User: The target is a phage gp6-like head-tail connector protein: MDIIALALPLVKARLNRLAGDTTLDGYLESRLRGVQQEMERTGIVLNAESPDDLMLLVDLTVWEYGNRDKAAGVPDWLRLRRRERWLHREEGTP

The starting nanobody, numbered sequentially: QVQLQESGGGLVQAGGSLRLSCAASGSTLRLETAGWYRQAPGKQREFVAISEGDVTVPAGSVKGRFTISRDNAKNTVYLQMNSLEPEDTAVYYCNVMLYKKSYWGQGTQVTVSA

Structure prediction before any mutation:
């Protein structure tokens, strides 16, 4: 199962976008892939069957979208979630 | 302190229906993300359906047969399972996200006989 396909409607829901509004689908899909790839570069391979992995991807992407015009870093609560997932990165690999 | 209570599992013949419930208690929390997952013996846990706001996303294998729903006033998530097949036999778990933390239910057994 493609975690990006699962995450896209959830990101749209959090940005208060109707399911039929496809205006940002290409952009949001690209940002979801970018966030996923950045985590993969550090060794995190997200599992679509894990709600924590799915929502980490969604939350990071929503934060990035809301802060795209800023030089702000990821907030502590989200950075710590990513770090905790990173500490267990070997356990999630098939 | 959040507690989840799952119910509605049981034994049913193929073609039958069951409705699972997962009630969250322990505060005035508002459900954010809620979903259902399942695990059959000897298999990995798999996604069944997830709800965020008015958006629902079922897994492809249950689309058209299973419907996730929620009653935010009761902090309760439901899974209506129709046209059950023996392959749906598993322990079903709810997972809810409340205030940036996720919680798991204890699981409820669903057994579908041929």
């Amino acid at each position: 199962m493609d975690i990006i396909a699962l995450a896209l409607p959830l990101v749209k829901a959090r940005l208060n976008r109707l399911a039929g509004d496809t205006t940002l689908d290409g952009y949001l899909e690209s940002r979801l892939r970018g966030v996923q790839q950045e985590m993969e570069r550090t060794g995190i391979v997200l599992n679509a069957e894990s709600p924590d992995d799915l929502m980490l991807l969604v939350d990071l992407t929503v934060w990035e979208y809301g802060n795209r015009d800023k030089a702000a870093g990821v907030p502590d609560w989200l950075r710590l979630r990513r770090r905790e997932r990173w500490l267990h990165r070997e356990e999630g690999t098939p | 302190q959040v507690q989840l209570q799952e119910s509605g599992g049981g034994l049913v013949q193929a073609g039958g229906s069951l409705r699972l419930s997962c009630a969250a208690s322990g505060s005035t929390l508002r459900l954010e993300t809620a979903g259902w997952y399942r695990q059959a013996p000897g298999k990995q846990r798999e996604f069944v359906a997830i709800s965020e706001g008015d958006v629902t996303v079922p897994a492809g294998s249950v689309k058209g047969r299973f419907t996730i729903s929620r009653d935010n006033a009761k902090n309760t998530v439901y899974l209506q399972m129709n046209s059950l097949e023996p392959e749906d036999t598993a322990v079903y778990y709810c997972n809810v996200m409340l205030y940036k933390k996720s919680y798991w239910g204890q699981g409820t057994q669903v057994t579908v006989s041929a």

Every structure and binding effect described here is a computational prediction, not a measurement.

After T33I+V55A+V57F, does binding go down?

Model: Yes, predicted binding falls sharply. In the starting nanobody, Thr33 hydrogen-bonds to target Arg14 and touches Met55, while Val55 and Val57 lie against the target's Leu6, Pro9 and Ala13. The mutant has no reliable pose. Lost hydrogen bonding or phenylalanine's bulk may contribute.

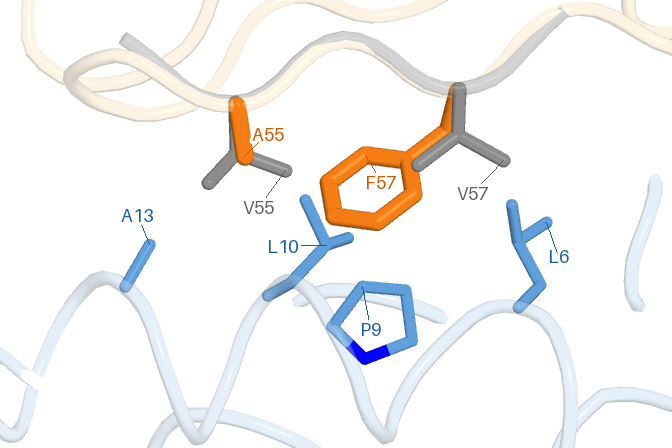
V57F and V55A overlaid on the earlier pose by target Leu6, Pro9, Leu10 and Ala13, with old side chains gray, new ones orange and target residues blue. These views use one predicted model apiece and draw its polar contacts as dashes; the description keeps to bonds found in a majority of the models.

User: Would E52Y+V55A+K100H loosen the grip?

Model: No, the modelled grip tightens, making this mutant the reference. In CDR2, Tyr52 replaces glutamate's salt bridge to target Arg14 with a hydrogen bond and packing, while Ala55 only grazes the target. In CDR3, His100 keeps lysine's contact with target Trp77 and adds Arg81. Binder Thr33 loses its hydrogen bond. Rings may suit these flat arginine and tryptophan groups, but no substitution is isolated.

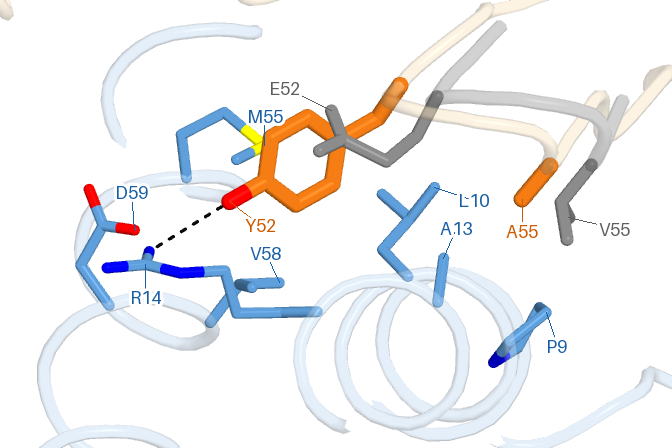
E52Y and V55A near target Pro9, Leu10, Ala13 and Arg14.

User: Briefly, how does I50T+M97I+S102E change binding?

Model: It severely erodes predicted binding, leaving no dependable pose. The reference's Ile50 and Met97 cover target Leu10 and Met55, and its Ser102 hydrogen-bonds to Asp52. Glutamate might repel that aspartate, and threonine offers less hydrophobic surface.

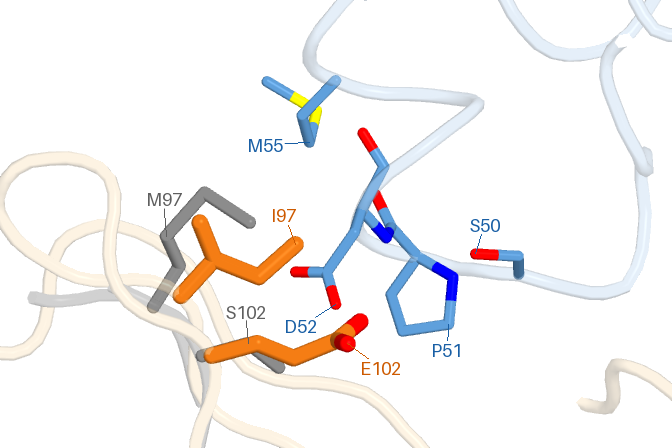
S102E and M97I overlaid on the earlier pose near target Asp52 and Met55.

User: Which way does binding move with I50V+S102G?

Model: Steeply downward in the prediction. Val50 still touches target Leu10 and adds Ala13, and Gly102 bonds to Asp52 through its backbone. But the pose shifts: framework Tyr37 leaves target Pro51 for Leu6, and binder Thr33 loses Met55. The larger originals may help seat the nanobody.

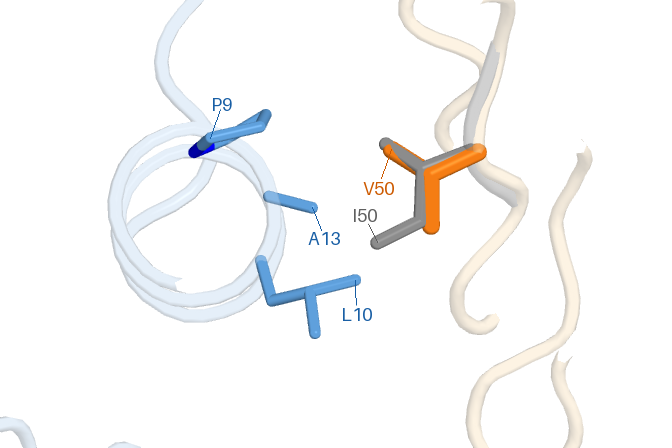
I50V by target Pro9, Leu10 and Ala13, with the old binder overlaid on the new pose.

User: Does binding drop after T33V+Y52H?

Model: No, computed binding stays about level. Val33 touches target Met55 as threonine does. His52 lacks tyrosine's hydrogen bond but packs against Arg14 and Leu10, suggesting that ring packing can suffice.

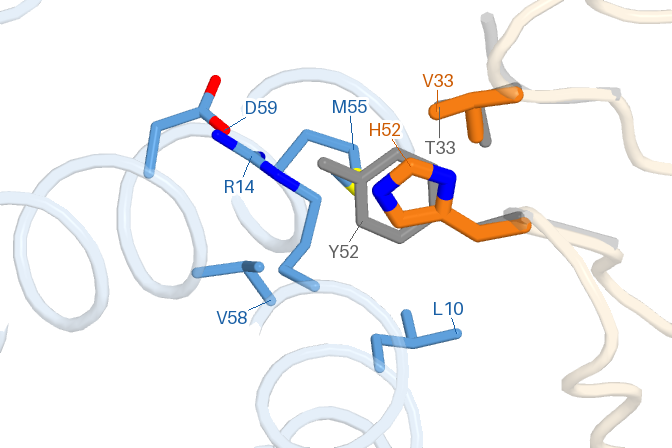
Y52H and T33V near target Leu10, Arg14 and Met55.

User: Would Y52R+S102Y lose grip?

Model: Yes, the predicted grip loosens greatly, and no trustworthy pose emerges. Arginine replaces the tyrosine bonded to target Arg14, possibly causing repulsion, while Tyr102 may crowd serine's place beside target Asp52.

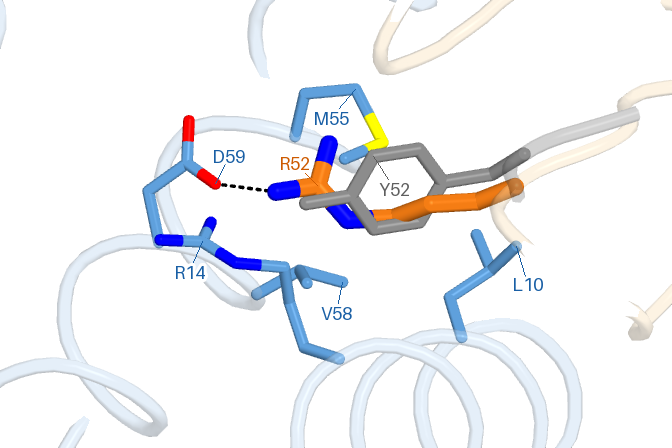
Y52R near target Leu10, Arg14 and Met55.

User: What does H100Y+S102N do to binding?

Model: It badly weakens modelled binding. Yet Tyr100 keeps histidine's contacts with target Trp77 and Arg81, and Asn102 still hydrogen-bonds to Asp52. The contacts don't explain the loss.

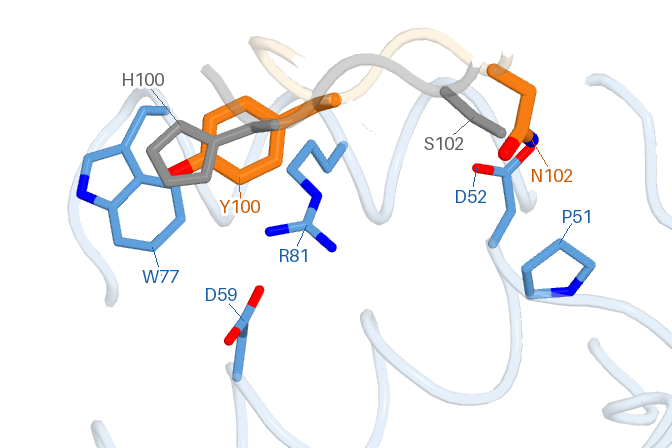
H100Y and S102N near target Asp52, Trp77 and Arg81.

User: Where does L29S take binding?

Model: Nowhere much, by prediction. Neither leucine nor serine at this CDR1 position makes lasting contact with the target.

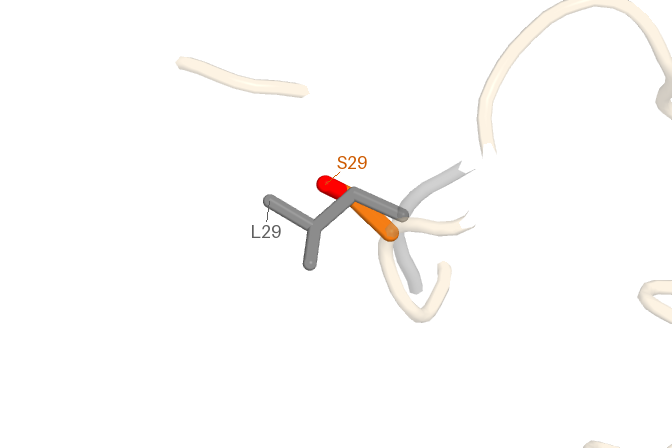
L29S, with no target residue close enough to show.

User: After I50A+A55T+A59V, does binding fall?

Model: Yes, predicted binding plunges, with no credible pose. Alanine removes most of the Ile50 side chain that covers target Leu10, plausibly leaving a gap. The reference's Ala55 and Ala59 only brush the target, but their larger replacements could also interfere.

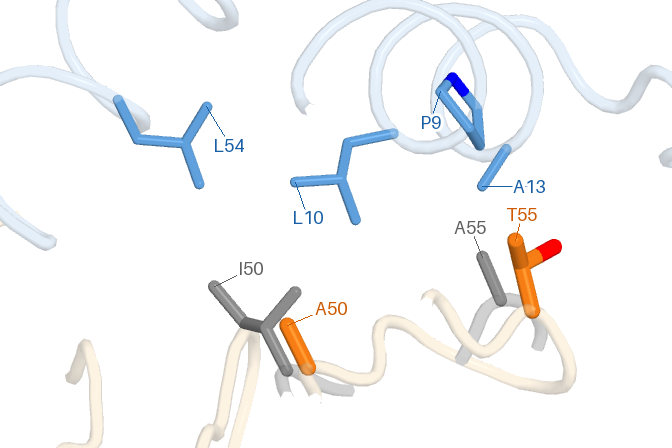
A55T and I50A near target Pro9, Leu10 and Ala13.

User: Would T33P weaken the grip?

Model: No, the computed grip tightens, and this becomes the reference. Pro33 in CDR1 keeps threonine's contact with target Met55, while binder Phe47 gains packing against Glu49 and binder Met97 against Asp52. Proline's rigidity may subtly adjust the fit.

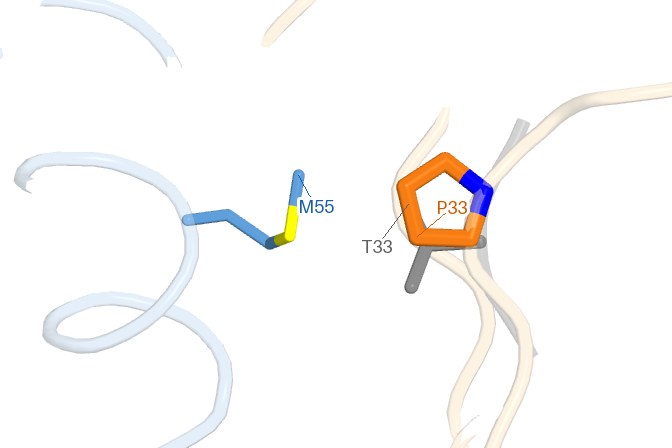
T33P beside target Met55.

User: How does L29F change binding?

Model: It leaves predicted binding about as is. Like leucine, the larger ring finds no steady partner on the target.

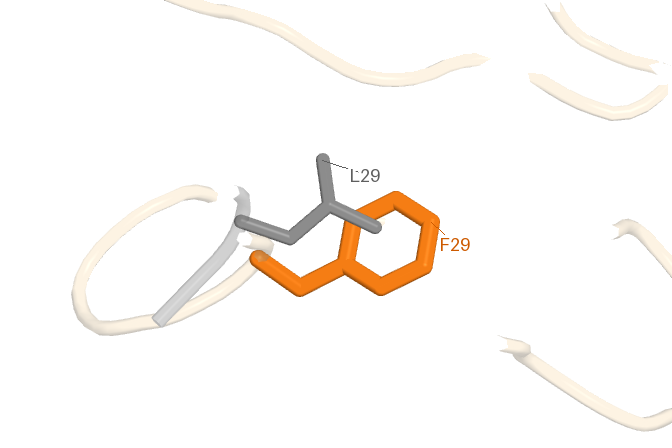
L29F, with no target residue close enough to show.

User: Which direction does binding take with N95I+M97Y+H100N?

Model: Far downward, as modelled. In CDR3, Ile95 keeps target Pro51, Asn100 keeps Trp77 and Arg81, and Tyr97 keeps Met55 while trading Asp52 packing for a hydrogen bond to Arg81. Despite small gains elsewhere, binder Phe47 loses packing on Met1 and Glu49, and binder Tyr52 loses Met55. The reshaped loop may disturb the wider fit.

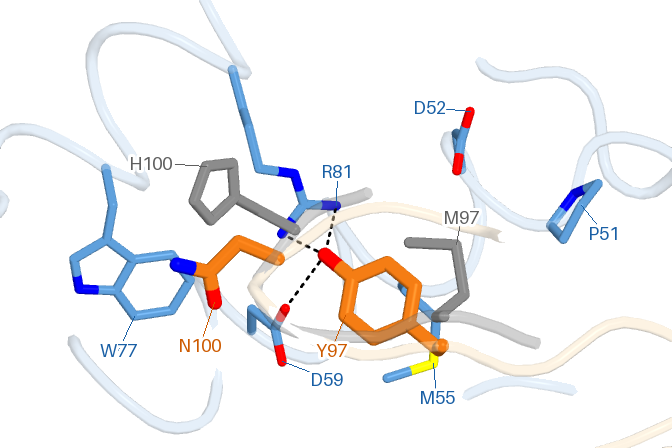
M97Y and H100N near target Asp52, Met55, Trp77 and Arg81.

User: Does binding decline after T28S+G53L?

Model: No, predicted binding rises, and both substitutions join the reference. Position 28 stays out of contact, whereas Leu53 in CDR2 packs against target Ala13 and Arg14, where glycine makes no steady contact. That added hydrophobic surface is the likelier cause, though it isn't tested alone.

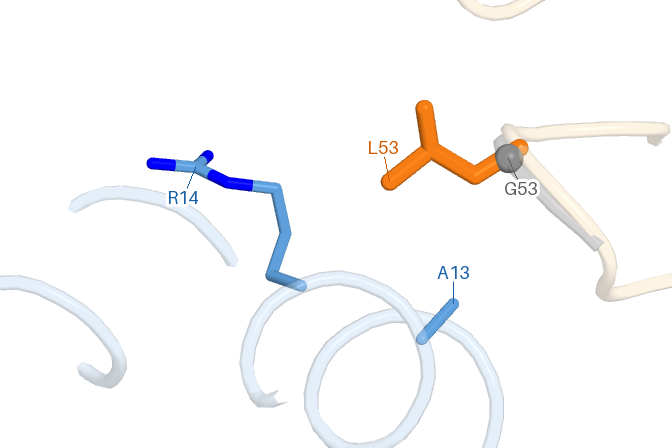
G53L beside target Ala13 and Arg14.

User: Would E32D cost any grip?

Model: No, the expected grip stays much the same. This shortens a CDR1 side chain but keeps its charge, and neither version engages the target.

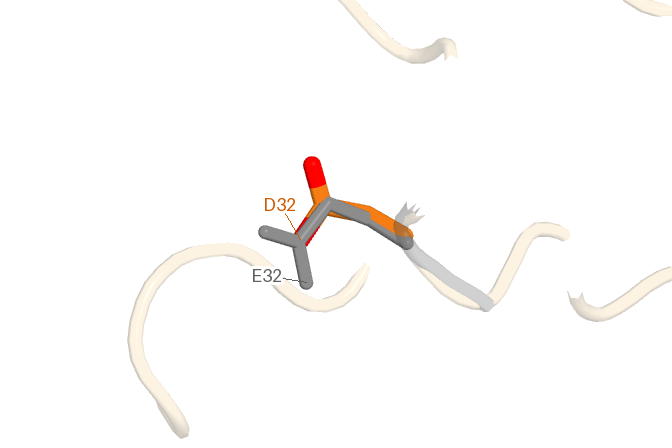
E32D, with no target residue close enough to show.

User: Briefly, what does P33S+H100Y do?

Model: It leaves computed binding roughly unchanged. Ser33 only skims target Met55, and binder Met97 loses Asp52. Tyr100 retains packing against Trp77 and Arg81 without the hydrogen bond histidine now makes to Arg81. Proline thus seems dispensable here, and the tolerated tyrosine points to S102N in the earlier H100Y+S102N loss, although the backgrounds differ.

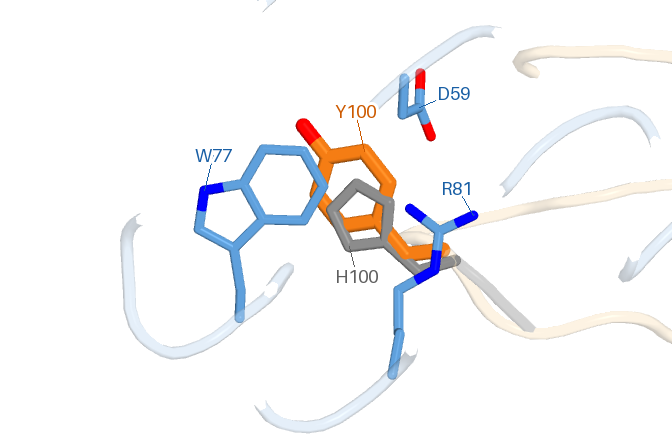
H100Y near target Asp59, Trp77 and Arg81.

User: Which way does L29F+Y99R+K101I move binding?

Model: Neither way; the prediction stays about flat. None of these binder positions holds a contact before or after, even though two flank His100.

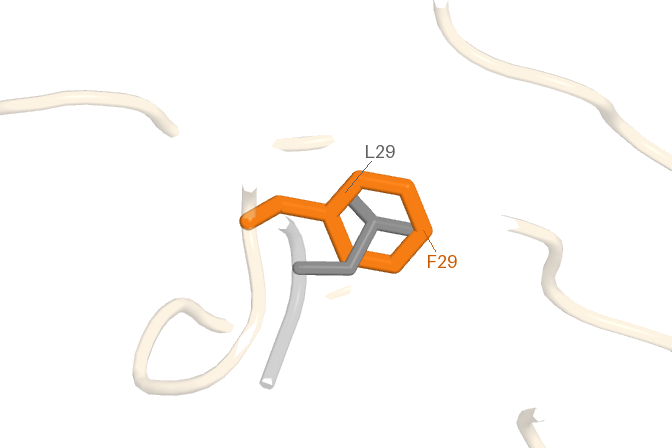
L29F, with no target residue close enough to show.

User: Which design is best overall, and what does this target want?

Model: The best carries T28S+T33P+E52Y+G53L+V55A+K100H, with a confidently modelled interface and far better predicted binding than the start: QVQLQESGGGLVQAGGSLRLSCAASGSSLRLEPAGWYRQAPGKQREFVAISYLDATVPAGSVKGRFTISRDNAKNTVYLQMNSLEPEDTAVYYCNVMLYHKSYWGQGTQVTVSA

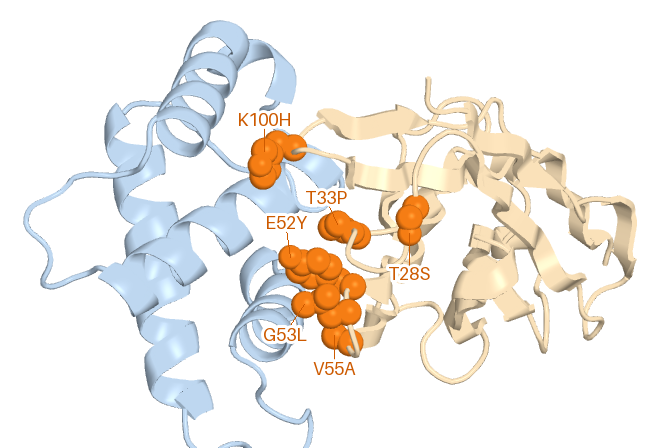
The final complex, target pale blue and nanobody pale orange, with changed side chains as orange spheres.

The predictions favor hydrophobic cover along the target helix from Leu6 to Arg14, supplied by binder Phe47, Ile50, Leu53 and Val57, with a ring at binder position 52 against Arg14. Target Pro51 is met by the nanobody's Tyr37, Asn95 and Trp104, and target Met55 by Met97 and a compact residue at 33, preferably proline. Histidine or tyrosine at binder position 100 suits target Trp77 and Arg81. Binder positions 29, 32, 99 and 101 appear tolerant.

The predictions argue against shrinking Ile50 or replacing Met97 or Ser102: every such mutant fares far worse, though each carries other substitutions. With the same caveat, they disfavor phenylalanine at 57 and like charges facing the target's Arg14 or Asp52.